Nanobody variants against a bacterial DUF3768 domain-containing protein

The binder covers a group of strands and their adjoining loops on a bacterial DUF3768 domain-containing protein, a surface that mixes aromatic side chains with charged ones. All structures here are computer models, and each effect on binding is predicted by assessing those models rather than measured.

Target sequence: MDAIMNDVKVQRIALLNDAFRKSGFGVVLTCGVQSVHDLQVLLKAVREFNSFDENNDPYGERDFGRINWFGDKVFWKIDYYNRSMDAWEDPLSPNCQRVLTVMLADEY

Starting nanobody sequence: EVQLVESGGGLVQPGGSLRLSCAASGFDFNIYTMSWVRQAPGKGLEWVATIGHLLGIKYYVDSVKGRFTISRDNAKKSLYLQMNSLRAEDTAVYYCARLRHHAPPSDPDGGIDHRGQGTLVTVSS

Predicted complex (target, then binder):
């Protein structure tokens, strides 16, 4: 019973994460990412990302990915915040605000 | 290989302070939400504190609010727990934990994908 409910919950989270990522809204670019080769093409690659497997998406929530981009190791990640942006929010809550961050692996 | 190595535990009197450290290696530390959890003798795992990766939002169990401070240094790949005004009930093995992406910040059992071997904190007269 609980395993079936978790599976349904994960599938719903993944659908919302996919829709959010493909929309292109709510994207935050860190400092280092703004200097990469062909940034706008990279952002398209993030929107179209589909290289999920057990190693990089073991929970099936489709909220994280890695792109090797002209020698740069680029990550994108979806995080969940409340409307005030001061705390975590349940990804299935109608009050959840998603933020997609695109960043370099060792950005400092 | 993911490694989390805790240090800084010890024996301290009630009212005292300790600072725990966790050295992380083998993964991209800056993209992970990190937590401290603890296990008192004969008890289950208790979540203590969590710090997010992007905005650095800090979360605490009610029993430690105002006494403990979680922090991180992404350049040093290190997680910290400053523990002030320690009480006997804080006696436990403290573990540094990496959370799976977007795990709830206060759900230690369901959210942890790696943890260290722990560091013992004993608060006693």
């Amino acid at each position: 019973m609980d395993a079936i409910m978790n599976d349904v919950k994960v599938q719903r989270i993944a659908l919302l994460n996919d829709a959010f990522r493909k929309s292109g809204f709510g994207v935050v670019l860190t400092c280092g990412v703004q200097s990469v080769h062909d940034l706008q093409v990279l952002l398209k690659a993030v929107r179209e990302f589909n290289s999920f497997d057990e190693n990089n998406d073991p929970y099936g929530e489709r909220d994280f990915g890695r792109i090797n981009w002209f020698g740069d190791k680029v990550f994108w990640k979806i995080d969940y915040y409340n409307r005030s942006m001061d705390a975590w929010e349940d990804p299935l809550s109608p009050n959840c605000q998603r933020v997609l961050t695109v960043m370099l692996a060792d950005e400092y | 290989e993911v490694q989390l190595v805790e240090s800084g535990g010890g024996l301290v009197q009630p009212g005292g302070s300790l600072r725990l450290s966790c050295a992380a290696s083998g993964f991209d530390f800056n993209i992970y939400t990190m937590s401290w959890v603890r296990q008192a003798p004969g008890k289950g795992l208790e979540w203590v504190a969590t710090i997010g990766h992007l905005l650095g939002i800090k979360y605490y169990v009610d029993s430690v609010k105002g006494r403990f401070t979680i922090s991180r240094d992404n350049a040093k790949k290190s997680l910290y727990l400053q523990m002030n005004s320690l009480r006997a009930e804080d006696t436990a093995v403290y573990y540094c934990a990496r959370l799976r992406h977007h795990a709830p910040p206060s759900d230690p059992d369901g959210g942890i994908d790696h943890r260290g071997q722990g560091t013992l904190v004993t608060v006693s007269s």

Residues are numbered sequentially along each chain, not by an antibody scheme. Every mutation is in the binder, and each variant is compared with the parent sequence, the best design up to that point.

1. D113Y changes a CDR3 aspartate that only grazes target Y59. The mutation is predicted to weaken binding greatly. The variant has no reliable pose, and so light an original contact does not explain the size of the loss.

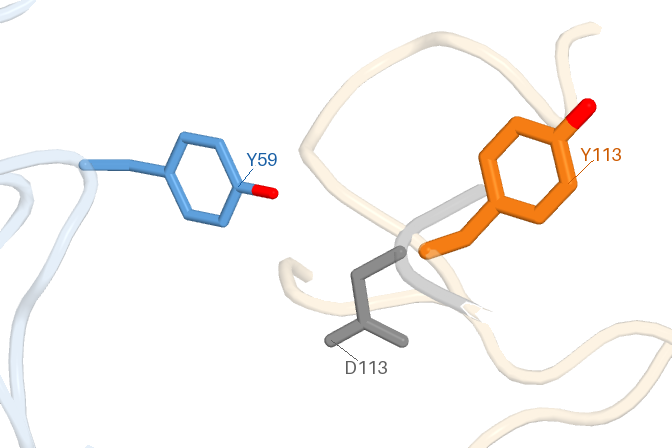
D113Y is overlaid beside target Y59, with the old side chain gray, the new one orange and the target blue. These views use one predicted model apiece and draw its polar contacts as dashes; the text goes by what most predictions agree on, which may be fewer bonds.

2. R100I replaces a CDR3 arginine that lies against target Y59 and forms a salt bridge with target E61. Binding is predicted to be far weaker. The complex cannot be modelled with confidence, but isoleucine has no charge to pair with the glutamate, which is a likely cause.

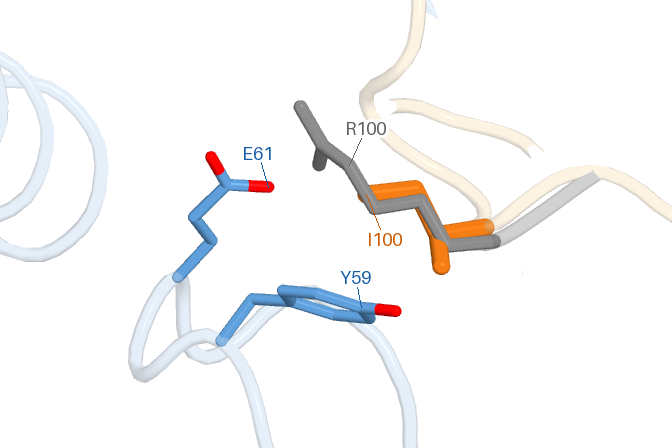
An overlay shows R100I with target Y59 and E61.

3. I31Y alters a CDR1 isoleucine nestled against target F64, F75 and M103. This is predicted to weaken binding sharply. No dependable pose emerges; tyrosine may be too large or too polar for this spot on the hydrophobic patch.

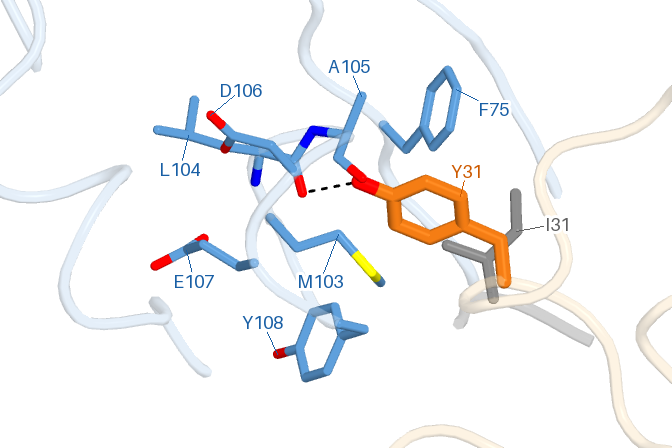
I31Y is shown with target F75 and the stretch from M103 to Y108.

4. A103M, P104V and P105M rewrite part of CDR3, where the alanine brushes target W88 and both prolines rest on it. Predicted binding weakens greatly, and the new contacts are uncertain. Proline stiffens a loop and stacks well against aromatic rings, so the variant may lose both shape and packing.

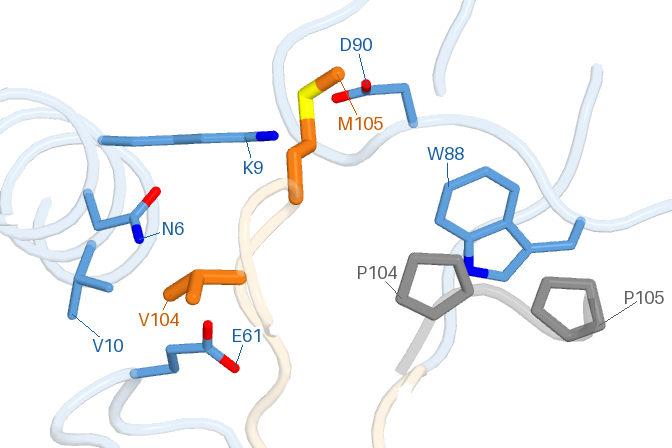
P104V and P105M are overlaid near target residues including V10, E61 and W88.

5. I31M and P104M put methionine in place of the isoleucine on target F64, F75 and M103 and a proline on target W88. The pair is predicted to weaken binding substantially. The binder cannot be placed reliably. Flexible chains may fit these sites less well than compact ones, though neither mutation is tested alone.

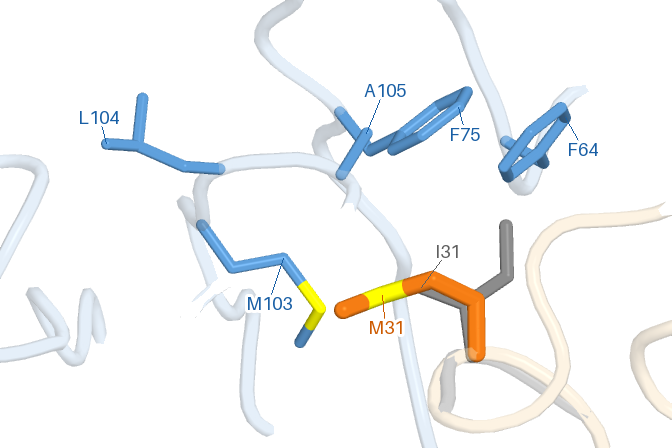
An overlay shows I31M near target F64, F75 and M103.

6. I31L and P104L place leucine at the same two sites, which face the target's hydrophobic patch and its W88. Binding is again predicted to be much weaker, with no trustworthy pose. Since leucine is also nonpolar, side-chain shape or backbone geometry probably matters at one site or both.

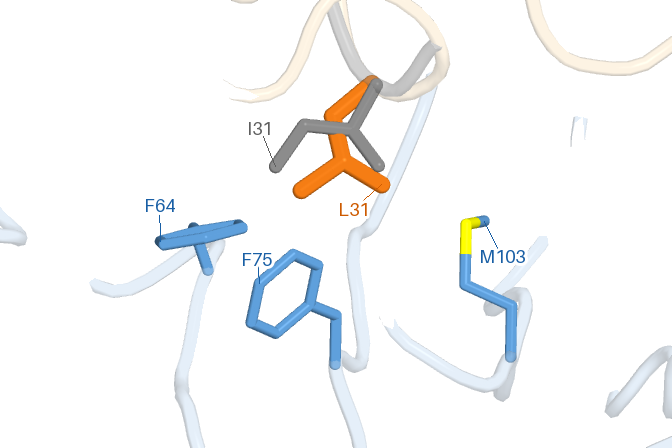
I31L appears with target F64, F75 and M103.

7. L54F, Y59I and P104L span CDR2 and CDR3. Binder L54 contacts target Y81 and T101, and binder P104 meets target W88. Binder Y59 lies on target A87 and W88 and hydrogen-bonds to the latter's backbone. The variant is predicted to weaken binding. Its pose is uncertain; disturbed contacts around the tryptophan are plausible, but the three effects cannot be separated.

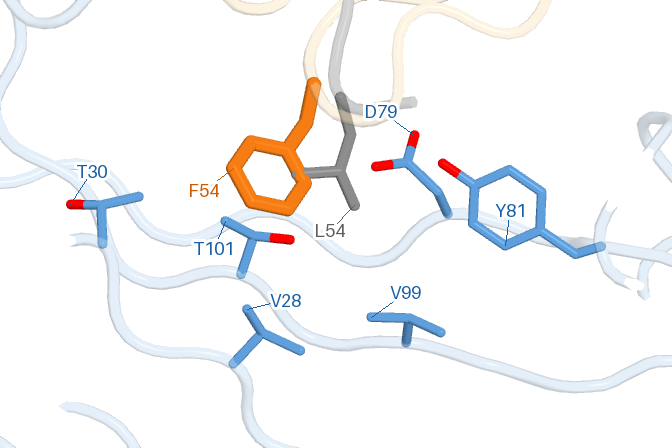
L54F is shown among target residues including D79, Y81 and T101.

8. H102F and D113K both fall in CDR3. The histidine fits against and hydrogen-bonds to target E61, D63 and Y80, while the aspartate skims target Y59. A large weakening of binding is predicted, and the model settles on no clear pose. Phenylalanine cannot make the histidine's hydrogen bonds, though the charge reversal may also contribute.

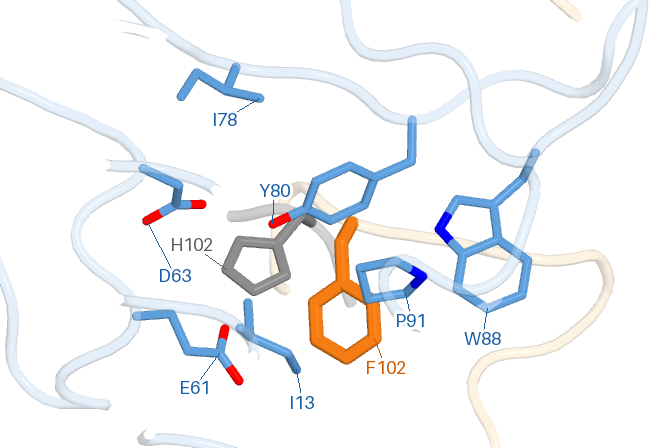
H102F is overlaid near target residues including E61, D63 and Y80.

9. L54I, R100T and H102Y change the leucine on target Y81 and T101, the arginine paired with target E61, and the histidine bonded to target E61, D63 and Y80. Together they are predicted to weaken binding severely. No new contacts can be trusted. Losing the arginine's salt bridge, as in variant 2, may account for part of the result.

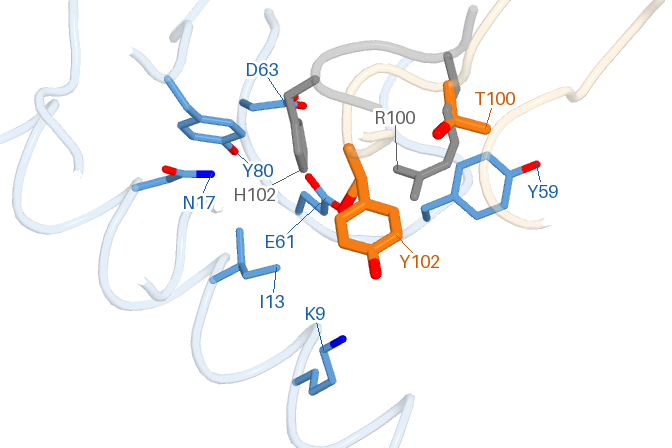
H102Y and R100T appear near target Y59, E61, D63 and Y80.

10. D28I and T33R modify CDR1. The aspartate forms a salt bridge with target K73 and touches target F75, with the like charge of target D106 nearby; the threonine has no steady contact. The pair is predicted to strengthen binding greatly, and the variant becomes the parent sequence. Binder I28 lies against target F64, R66 and F75, while binder R33 just reaches target W88. Elsewhere, binder Y32 and R98 engage target Y59 and binder L54 reaches target Y108, while some contacts lapse, including the bond from binder H53 to target K77. Covering the aromatic patch and relieving charge repulsion probably help, although neither mutation is isolated.

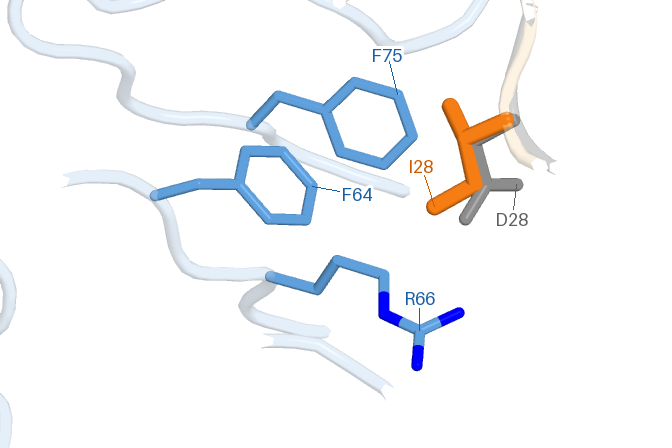
An overlay shows D28I with target F64, R66 and F75.

11. I28W and Y59R replace the isoleucine on target F64, R66 and F75 and the tyrosine that touches target A87 and bonds to the backbone of target W88. Binding is predicted to weaken greatly. Binder W28 keeps the same partners, but R59 only grazes target A87, and binder Y32 and R98 let go of target Y59. The missing tyrosine contacts may be responsible, or the bulky tryptophan may shift CDR1.

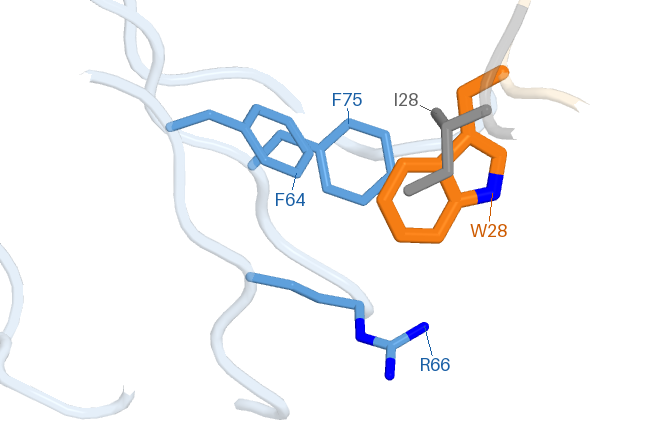
I28W is shown with target F64, R66 and F75.

12. H53E changes a CDR2 histidine that sits against target D79 and hydrogen-bonds to it. The mutation is predicted to weaken binding sharply. The glutamate gains a salt bridge with target K77 but also lies close to target D79. Repulsion between the acids, along with the lost hydrogen bond, probably outweighs the new pairing.

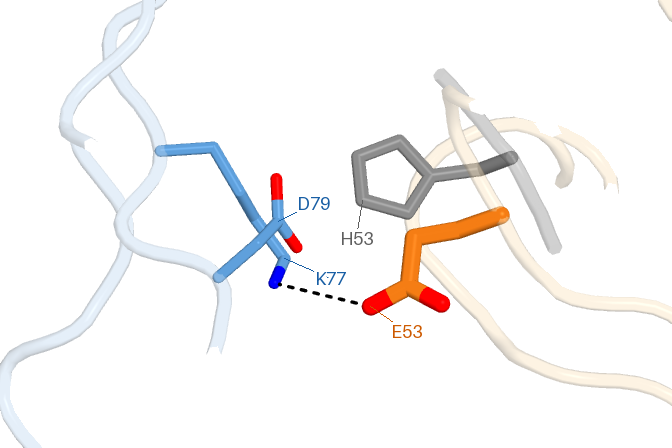
H53E appears beside target K77 and D79.

13. I28P and R33N replace the isoleucine on target F64, R66 and F75 and the arginine at the edge of target W88. Predicted binding is essentially unchanged, and the parent sequence stays. Binder P28 contacts target F75 and A105, and binder N33 brushes target K77. New hydrogen bonds from binder N30 to the backbone of target L104 and D106 may offset contacts lost at target Y59 and Y108.

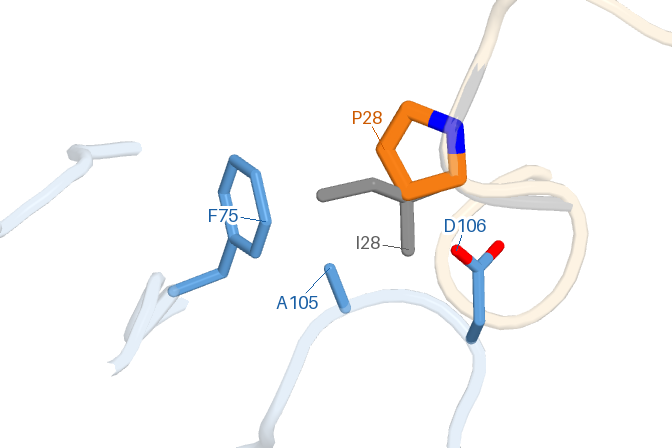
I28P is overlaid with target F75, A105 and D106.

14. H53S, A103G and P104D alter the histidine on target D79, the alanine skimming target W88 and a proline resting on that ring. The combination is predicted to weaken binding greatly. Serine keeps the hydrogen bond but not the packing, while glycine and aspartate remain near the tryptophan. Binder Y59 also loses its bond to the target backbone. A looser CDR3, a charge against the ring or thinner packing could each contribute.

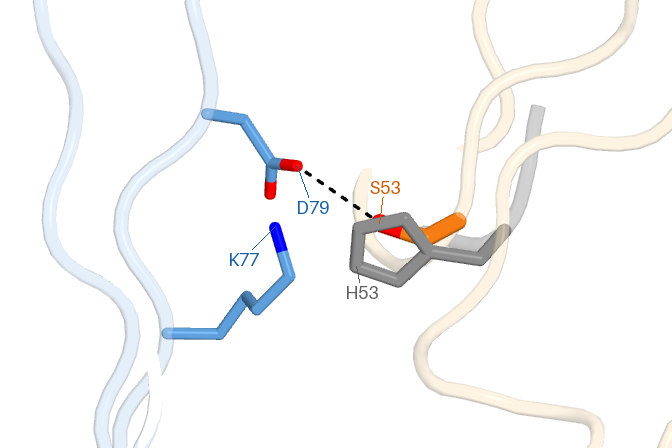
H53S is shown beside target K77 and D79.

15. L54S changes the CDR2 leucine that now contacts target T101 and Y108. It is predicted to weaken binding. Serine makes only glancing contact with target D79, Y81, T101 and Y108, which suggests that this site needs more nonpolar bulk.

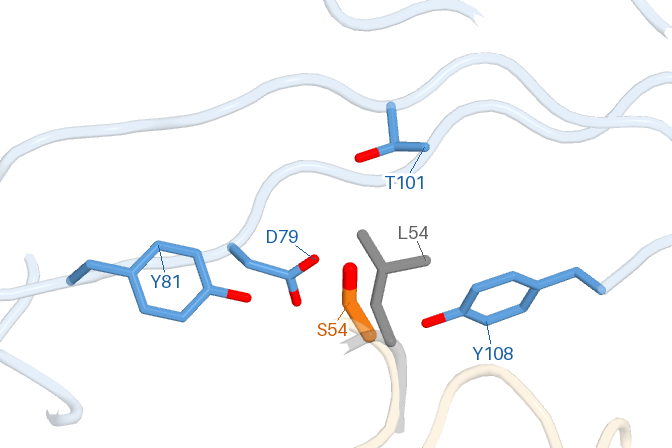
L54S appears with target D79, Y81, T101 and Y108.

16. I31F, L54S and R98W affect the isoleucine on target F64, the leucine on target T101 and Y108, and an arginine hydrogen-bonded to target Y59. Far weaker binding is predicted, with no reliable pose. The loss exceeds that of L54S alone, so one or both aromatic replacements probably add to it, perhaps through crowding.

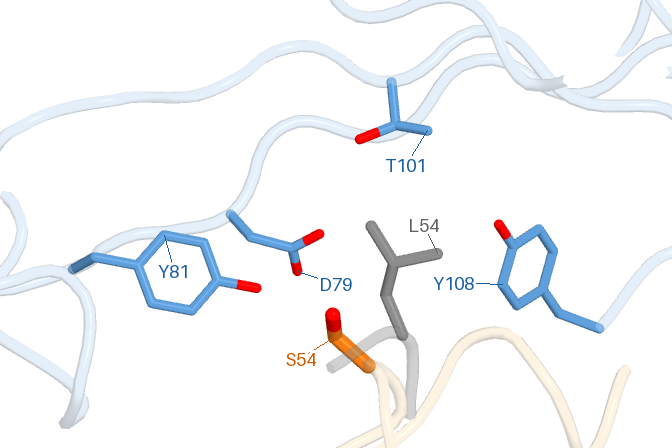
An overlay shows L54S with target D79, Y81, T101 and Y108.

17. G52D adds a side chain to a CDR2 glycine with no steady target contact. The mutation is predicted to strengthen binding and joins the parent sequence. The aspartate lies against target Y81 and hydrogen-bonds to it. Binder L54 trades target T101 for Y81, and binder I31 and R33 settle on target K77 and W88, respectively. The gain likely comes from giving the target tyrosine a polar partner at a previously unused position.

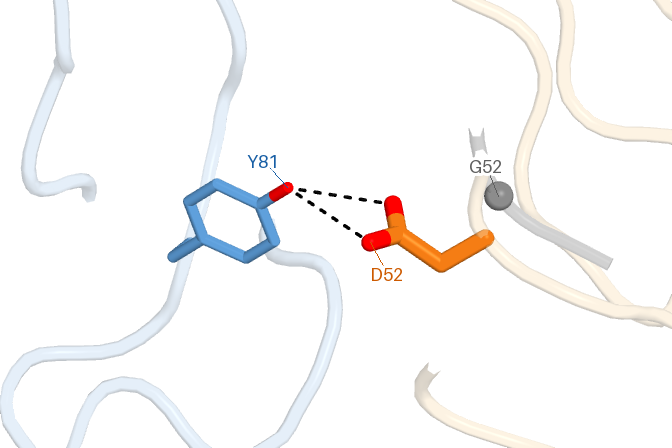
G52D is shown next to target Y81.

18. N30F, H101S and H102I span CDR1 and CDR3. In the parent sequence, N30 touches target Y108. Binder H101 contacts target Y59, D63 and K77, and binder H102 contacts target I13 and E61, each histidine hydrogen-bonding to its acidic partner. The variant is predicted to strengthen binding and is carried forward. Binder F30 spreads over target F75, M103 and Y108, and binder S101 bonds to target D63, K77 and the W88 backbone. Binder I102 meets target I13, E61 and P91, while binder R100 regains its salt bridge with target E61. Wider nonpolar contact and the serine's bonds may both help, but their shares are unknown.

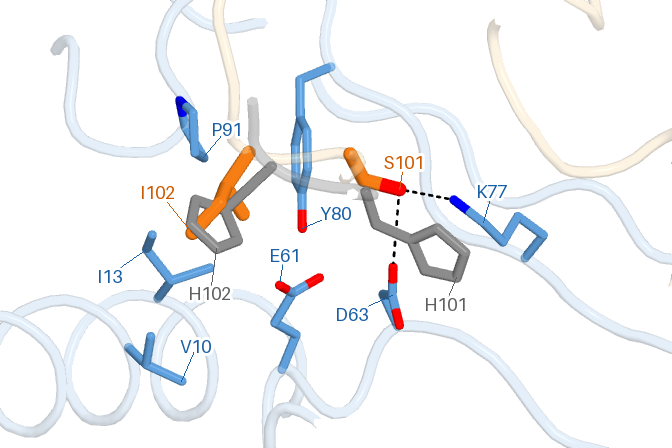
H102I and H101S appear among target residues including I13, E61, D63, K77 and P91.

The best design overall is variant 18, which carries D28I, N30F, T33R, G52D, H101S and H102I. It is predicted to bind far more strongly than the start, and its interface is modelled with confidence.

Final sequence: EVQLVESGGGLVQPGGSLRLSCAASGFIFFIYRMSWVRQAPGKGLEWVATIDHLLGIKYYVDSVKGRFTISRDNAKKSLYLQMNSLRAEDTAVYYCARLRSIAPPSDPDGGIDHRGQGTLVTVSS

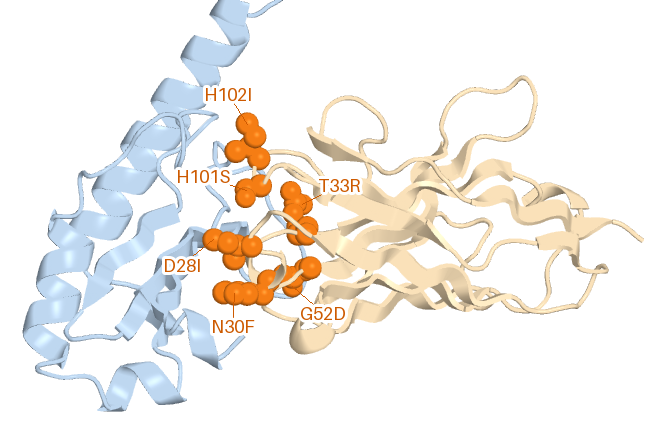
The whole final complex is shown with the target pale blue, the binder pale orange and the side chains that differ from the start as orange spheres.

Against this target, the predictions favor nonpolar CDR1 side chains over the target's F64, F75 and M103: isoleucine at binder positions 28 and 31, and phenylalanine at 30. Proline at 28 is tolerated alongside N33, whereas every variant that replaces I31 fares much worse. In CDR2, they favor D52 and a leucine at 54 against target Y81, H53 bonded to target D79, and Y59 bonded to the backbone of target W88.

In CDR3, the predictions favor R100 paired with target E61, prolines at 104 and 105 on target W88, and D113 bonded to target Y59. A small polar serine at binder position 101 and an aliphatic isoleucine at 102 do well in combination with F30. The changes to avoid in the binder are glutamate at 53, serine at 54, tyrosine at 31 or 113, and loss of the charge at 100. Phenylalanine or tyrosine at 102 and replacement of the prolines at 104 and 105 also look unfavorable, though that evidence comes only from combined mutations.